The target is 3-hydroxyacyl-ACP dehydratase from Desulfuromonadales.

Target sequence: MGASFTLPMAASELVPHRPPMLLVDRLLAEDGNGGIVTATITEGPLTGPDGHLEEVGLVELLAQGYAALQGFLDRRAGKPVQMGFLVGVRKVEVFNAPGISDRLEIHLRPQAIVESFAVVDGEVRRGEELLARGKFKVWIAPPEDGGRG

Starting minibinder: MTELEMYEKMLEEAESILKEMKEKNIDGYEYPFPYFPHFLYASIEGAEFYIKLLKVVLKKLREKQ

Computed backbone of the complex, before any changes:
Amino acid sequence: MGASFTLPMAASELVPHRPPMLLVDRLLAEDGNGGIVTATITEGPLTGPDGHLEEVGLVELLAQGYAALQGFLDRRAGKPVQMGFLVGVRKVEVFNAPGISDRLEIHLRPQAIVESFAVVDGEVRRGEELLARGKFKVWIAPPEDGGRG
Amino acid sequence: MTELEMYEKMLEEAESILKEMKEKNIDGYEYPFPYFPHFLYASIEGAEFYIKLLKVVLKKLREKQ
């Protein structure tokens, strides 16, 4: 069990999302508080006619990024992967929308965690360029019997 | 079930849940709804976001037909 938690890890091992709605690639790094998740933008349901990711897609990237970080922490603690739900969005700023083929890093830092709620700051970067940032609130549902492990 | 049909069903269910939350004046994680297995709507704002996202997805998928 312990040796299997070497980063980077594929996001498909950390979150329940699957293509075409799985938007993130892998958890690259974490430091016990925050983390970095990678994504490559591909043609899909959330890309607009000009090949750029829609704003709701950027918010979903941030949410899935945190889900991957939390999924890793859950698995390392011996817990099943849990369902996380976006329950609030604050101060989303888009400086430049990413487009198809962009390789992104999503930087996540929980600012407050109370019971099953997290308030998370997130940034979407392409190299050194900050493309977007937002603050959002996630509810992590308690584990259920017979659910996905 | 096709990808399009799946997202259409998800939107229909999300809109029904949001309507119920608003009619009963319930906004929060403390109200358990019957729901399909892949979504749990814990707030009006969360449900509104997912409905917006699903509409974007459906618009794109319908344009491909």

All structures and effects on binding described here are computed predictions, not measurements.

What happens with F49H and L53S in the binder's second helix? Phe49 rests against target Val56, Val59 and Leu86, and Leu53 against target Leu46 and Glu60. The pair is predicted to weaken binding. No reliable bound structure emerges, but polar side chains probably suit this largely greasy patch poorly.

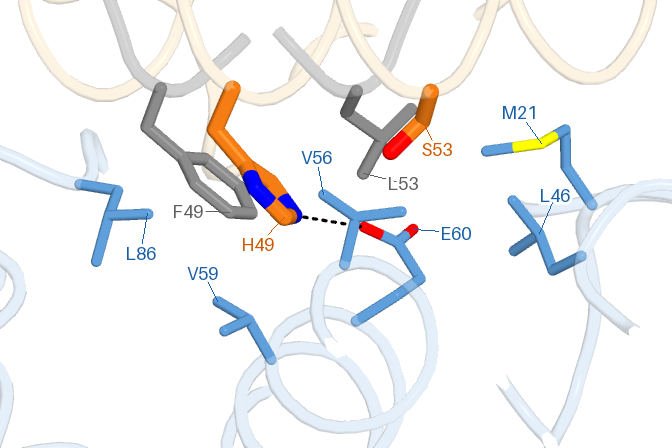
F49H and L53S near target Leu46, Val56 and Leu86, with old side chains gray, new ones orange and target residues blue. Throughout, dashed lines are the polar contacts of just the one model drawn; the text follows the consensus of the predictions, so the two can differ.

How about F49W together with E45L? Besides Phe49, this changes binder Glu45, which touches target Gly88, hydrogen-bonds to the Val89 backbone and forms a salt bridge with Arg90. The calculation disfavors this step and leaves its contacts uncertain. Leucine cannot make those polar bonds, and tryptophan may be too bulky; either could be responsible.

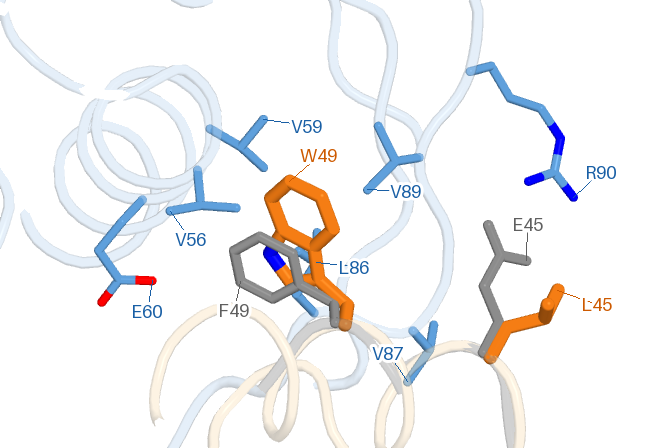
E45L and F49W, overlaid on the earlier pose, near target Leu86, Val89 and Arg90.

What does V56K do alone? The binder's Val56, in the second helix, touches Glu54 and the target's own Val56. The variant is predicted to bind worse. Its placement is unclear, but any attraction between lysine and target Glu54 apparently fails to repay the loss of compact nonpolar packing.

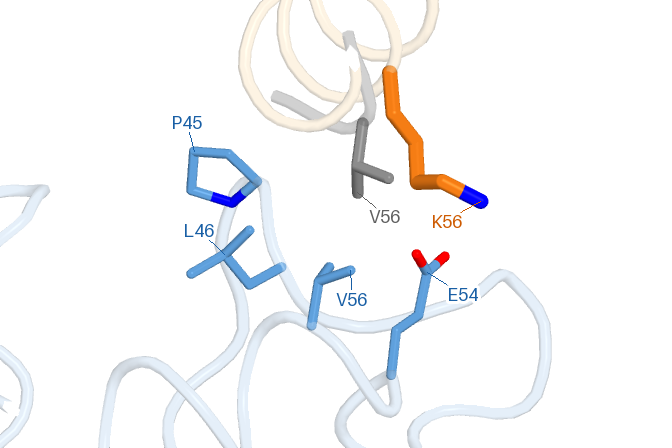
V56K beside target Leu46, Glu54 and Val56.

What follows from Y7N and A42G? Tyr7, in the binder's first helix, contacts target Met21, while Ala42, in its loop, meets target Trp139. Together the replacements are predicted to weaken binding, with no dependable docking arrangement. Both remove packing surface, and glycine may also loosen the loop.

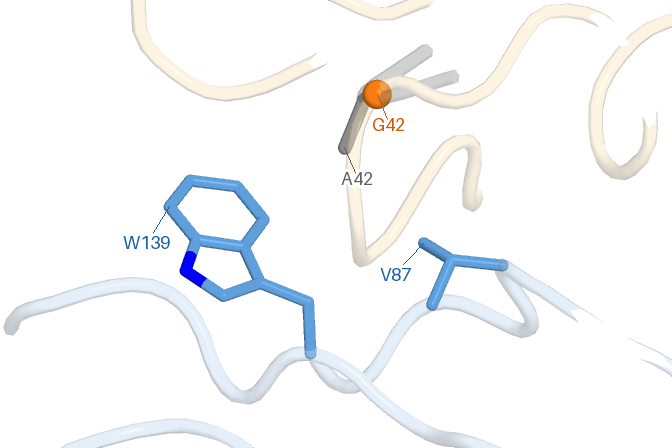
A42G, overlaid on the earlier pose, near target Val87 and Trp139.

How do Y29E and L53V fare? Binder loop residue Tyr29 lies against target Phe117 and Trp139, and Leu53 reaches target Leu46 and Glu60. This combination is disfavored by the calculation. The new contacts are unresolved, though glutamate seems a poor partner for aromatic rings, and valine may fall short of leucine's reach.

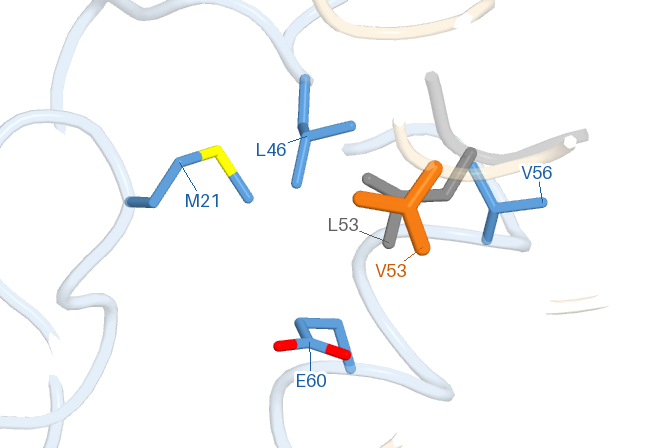
L53V, overlaid on the earlier pose, near target Leu46 and Glu60.

What if Y7F accompanies V57R? Binder Tyr7 touches target Met21, and Val57, in the second helix, sits against target Pro45 and Leu46. Predicted binding is worse, and the binder cannot be placed with confidence. A long, charged arginine on a nonpolar patch is a plausible cause, though the lost tyrosine hydroxyl could also matter.

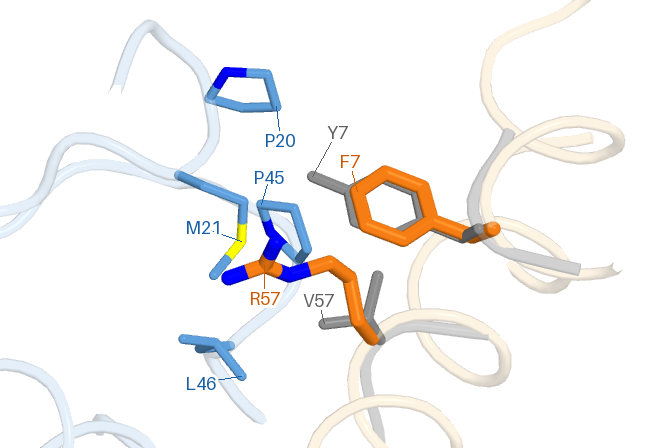
Y7F and V57R, overlaid on the earlier pose, with target Met21, Pro45 and Leu46.

How does the binder's loop respond to Y29D and F33W? Tyr29 contacts target Phe117 and Trp139, whereas Phe33 has no consistent partner on the target. The calculation disfavors the pair and offers no trustworthy complex. As with Y29E, trading a ring for an acid may cost aromatic packing, but neither replacement is tested alone.

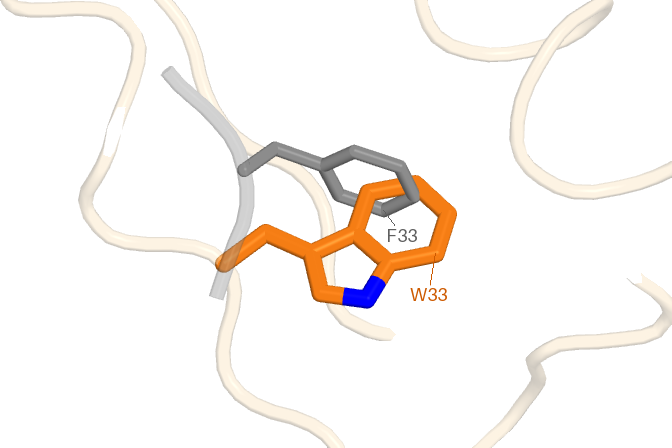
F33W, overlaid on the earlier pose, with no target residue close enough to draw.

And Y7F with F39I? Binder Tyr7 leans on target Met21, while loop residue Phe39 only grazes target Phe85. This step is predicted to weaken binding. The resulting geometry is uncertain, and the old contacts offer no clear explanation.

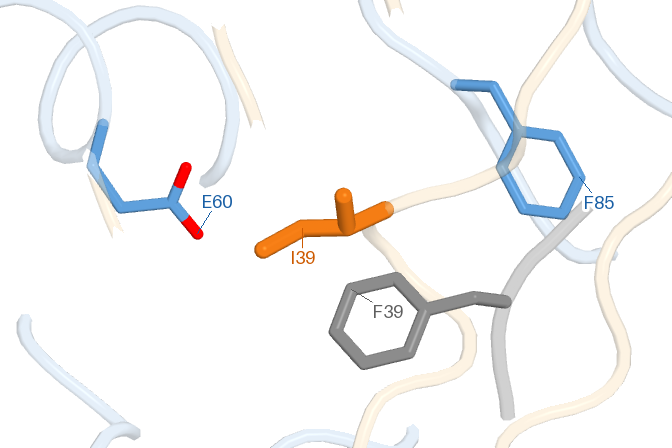
F39I, overlaid on the earlier pose, near target Glu60 and Phe85.

What comes of V57Y and K60T, near the end of the binder's second helix? Val57 touches target Pro45 and Leu46; Lys60 touches target Pro45 and hydrogen-bonds to the Thr47 backbone. The variant is predicted to bind worse, without a well-defined position. Threonine is probably too short to keep lysine's hydrogen bond, and tyrosine may crowd the site.

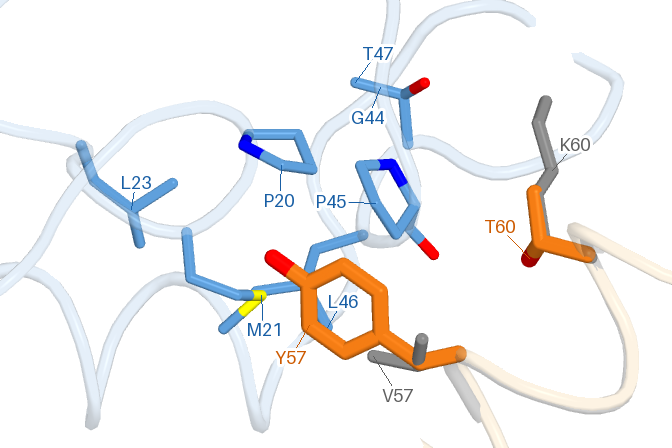
V57Y and K60T, overlaid on the earlier pose, near target Pro45, Leu46 and Thr47.

What is the effect of G46Y? Gly46, in the binder's second helix, lightly brushes target Leu86 and Val87. The replacement is disfavored by the calculation. No firm contacts can be assigned, but the helix may pass too close to this target strand to accommodate a ring.

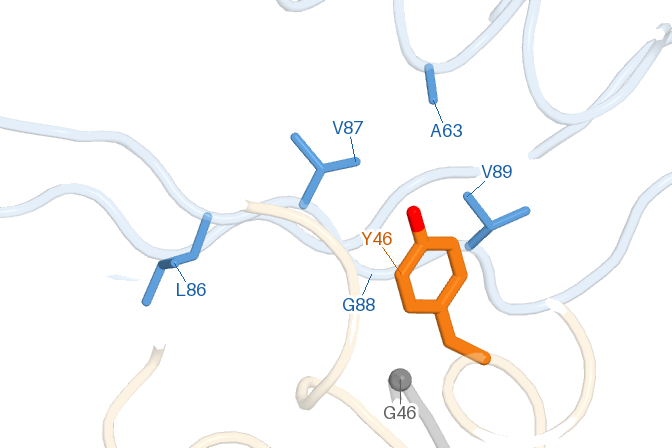
G46Y beside target Leu86, Val87, Gly88 and Val89.

How does P37W compare with the running best, still the starting design? Pro37 sits in the binder's loop without a lasting target contact. Tryptophan here is predicted to weaken binding and leaves the docking uncertain. Contacts do not explain this, although proline's rigidity may help shape the loop.

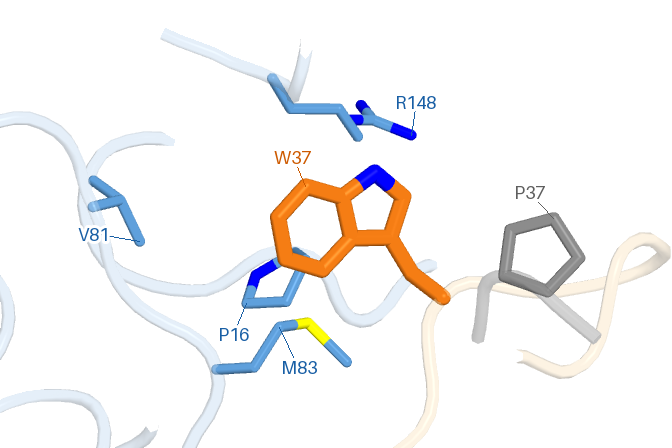
P37W, overlaid on the earlier pose, near target Pro16, Val81 and Met83.

What about L40Y with E63A? Binder loop residue Leu40 just reaches target Phe85, and Glu63, in the second helix, has no regular target contact. The pair is predicted to strengthen binding and becomes the running best. Tyr40 now packs against target Phe85, Ala63 remains unengaged, and binder Tyr7 loses its contact with target Met21. Packing between aromatic rings is the likelier explanation, but alanine also suits helices, and this step cannot separate the two.

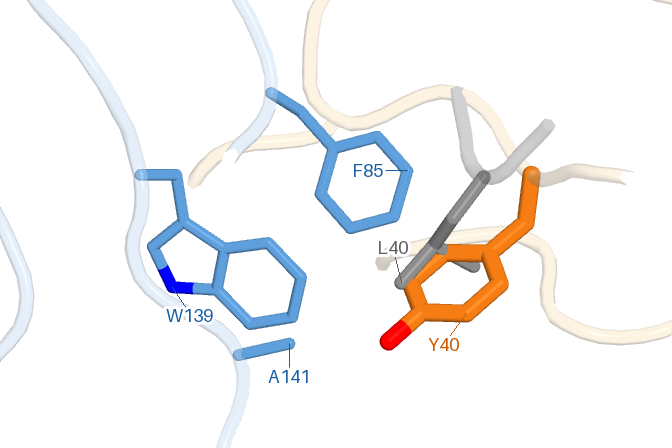
L40Y with target Phe85, Trp139 and Ala141.

On that background, what do Y29Q and K52M do? Binder Tyr29 now touches target Val87 and Phe117, and Lys52, in the second helix, lies against target Val56. The calculation disfavors them, giving no reliable view of the interface. Loss of the Tyr29 ring is again a suspect, although methionine may contribute.

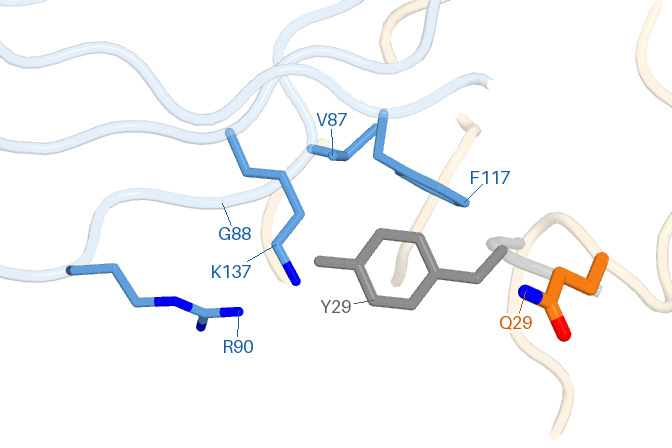
Y29Q, overlaid on the earlier pose, near target Val87 and Phe117.

Where do Y40V and V56L lead? Binder Tyr40 contacts target Phe85, and binder Val56 nestles among target Leu46, Glu54 and Val56. This variant is predicted to bind far worse, and its placement is doubtful. Valine at position 40 gives up the aromatic contact, while leucine at 56 may fit poorly despite being nonpolar.

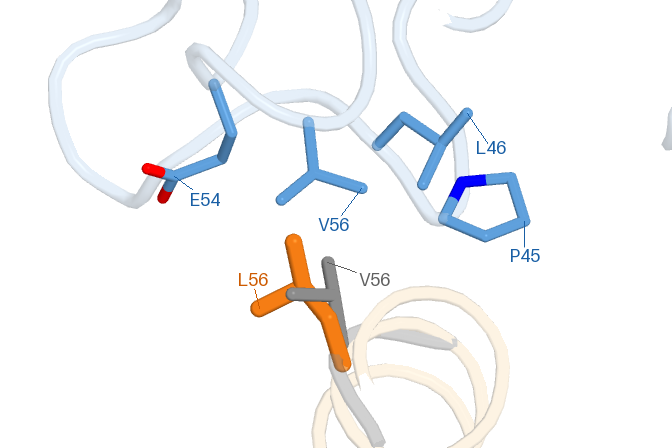
V56L among target Leu46, Glu54 and Val56.

What happens when S43D is paired with V56K? Binder loop residue Ser43 touches target Val87 and hydrogen-bonds to its backbone, while binder Val56 meets target Leu46, Glu54 and Val56. The calculation strongly disfavors the combination and settles on no convincing arrangement. V56K was already disfavored in the starting design, and aspartate may add a penalty by pressing a charge against the target strand.

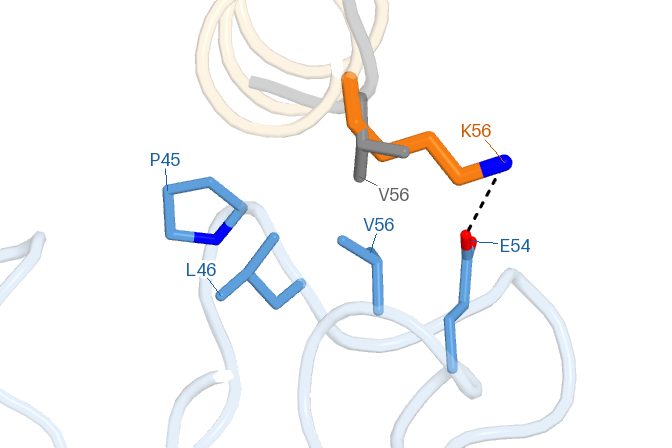
V56K near target Pro45, Leu46, Glu54 and Val56.

What does E45A do by itself? In the running best, Glu45 lies over target Gly88 and hydrogen-bonds to the Val89 backbone. The replacement is predicted to weaken binding. Although the new contacts are unknown, alanine's side chain cannot make that bond, suggesting that glutamate's reach and polar tip matter.

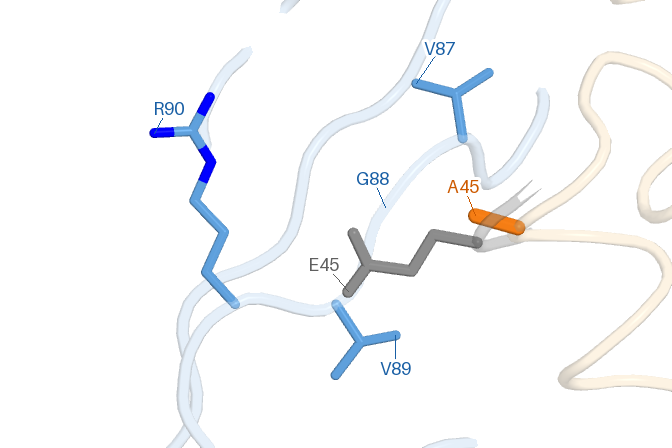
E45A beside target Gly88, Val89 and Arg90.

And S43G alone? It removes the binder side chain that touches target Val87, where Ser43 also hydrogen-bonds to the backbone. The variant is predicted to bind better and becomes the running best. Gly43 has no steady target contact, but binder His38 gains contacts with target Arg18 and Met21, and Tyr40 with target Pro16. Meanwhile, binder Ala42 leaves target Trp139, Phe49 leaves target Glu60, and Glu45 loses its bond to target Val89. Glycine's small size and backbone freedom may let the loop settle differently, outweighing these losses.

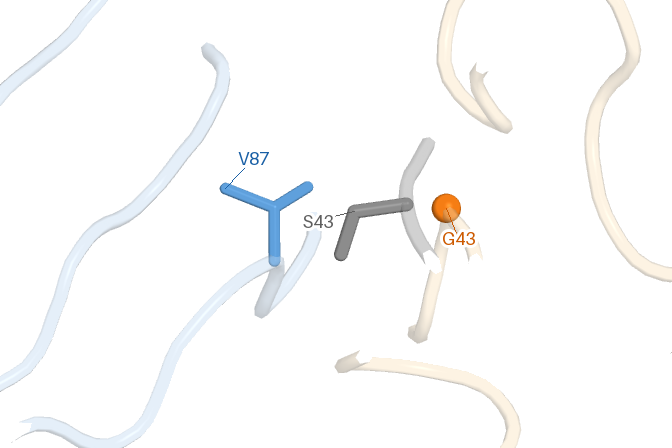
S43G next to target Val87.

How do Y31N and Y50F change things? Neither Tyr31, in the binder's loop, nor Tyr50, in its second helix, steadily contacts the target in the running best. The pair is favored by the calculation and is carried forward. Asn31 now rests against target Phe85, while Phe50 still has no regular partner there. The smaller asparagine may let the loop approach more closely, or phenylalanine may improve the binder's own packing; their contributions are not isolated.

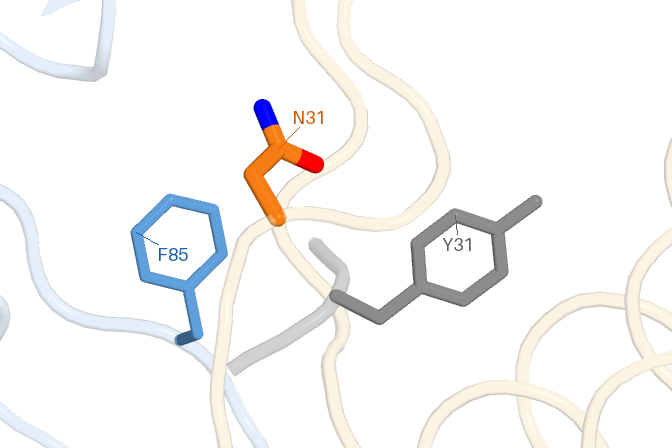
Y31N beside target Phe85, with the earlier binder overlaid on the new pose.

The best design overall carries Y31N, L40Y, S43G, Y50F and E63A, and is predicted to bind far better than the start.

Final sequence: MTELEMYEKMLEEAESILKEMKEKNIDGYENPFPYFPHFYYAGIEGAEFFIKLLKVVLKKLRAKQ

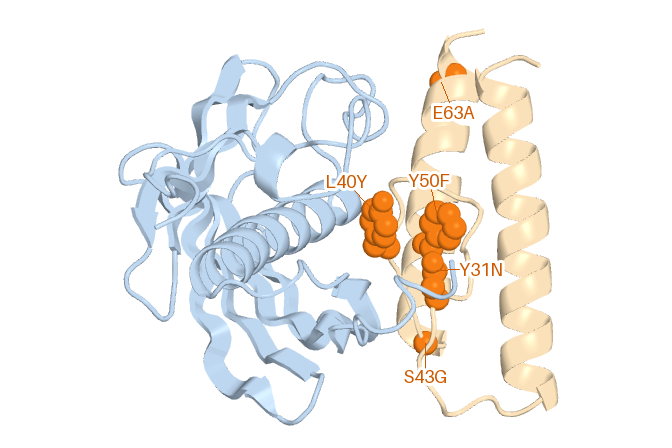
The whole final complex, with the target pale blue, the binder pale orange and side chains that differ from the start as orange spheres.

So what does this target want from a binder? The predictions favor a loop fitted closely around the target's Phe85 and Leu86. In the final model, binder Tyr40 packs against target Pro16, His17, Met83 and Phe85, and both Tyr40 and Ala42 form backbone-to-backbone hydrogen bonds with target Leu86. Glycine is favored at binder position 43, and asparagine at 31 adds contact with target Phe85. Other binder rings extend the interface: Tyr29 meets target Val87, Phe117 and Trp139, His38 and Phe39 meet target Met21, and Tyr41 hydrogen-bonds to target Glu60.

Along the binder's second helix, the predictions favor keeping nonpolar Phe49, Leu53, Val56 and Val57 against the target surface formed by Pro45, Leu46, Val56, Val59 and Leu86. Long, charged side chains flank this stripe, with binder Glu45 pairing with target Arg90, and binder Lys60 pairing with target Glu43 while hydrogen-bonding to its Gly44 and Thr47.

The clearest things to avoid in the binder, each disfavored alone, are alanine at 45, tyrosine at 46, lysine at 56 and tryptophan at 37. Paired replacements argue more tentatively against removing the rings at 29 and 40, shortening Lys60, or making the helix's nonpolar face more polar or bulkier.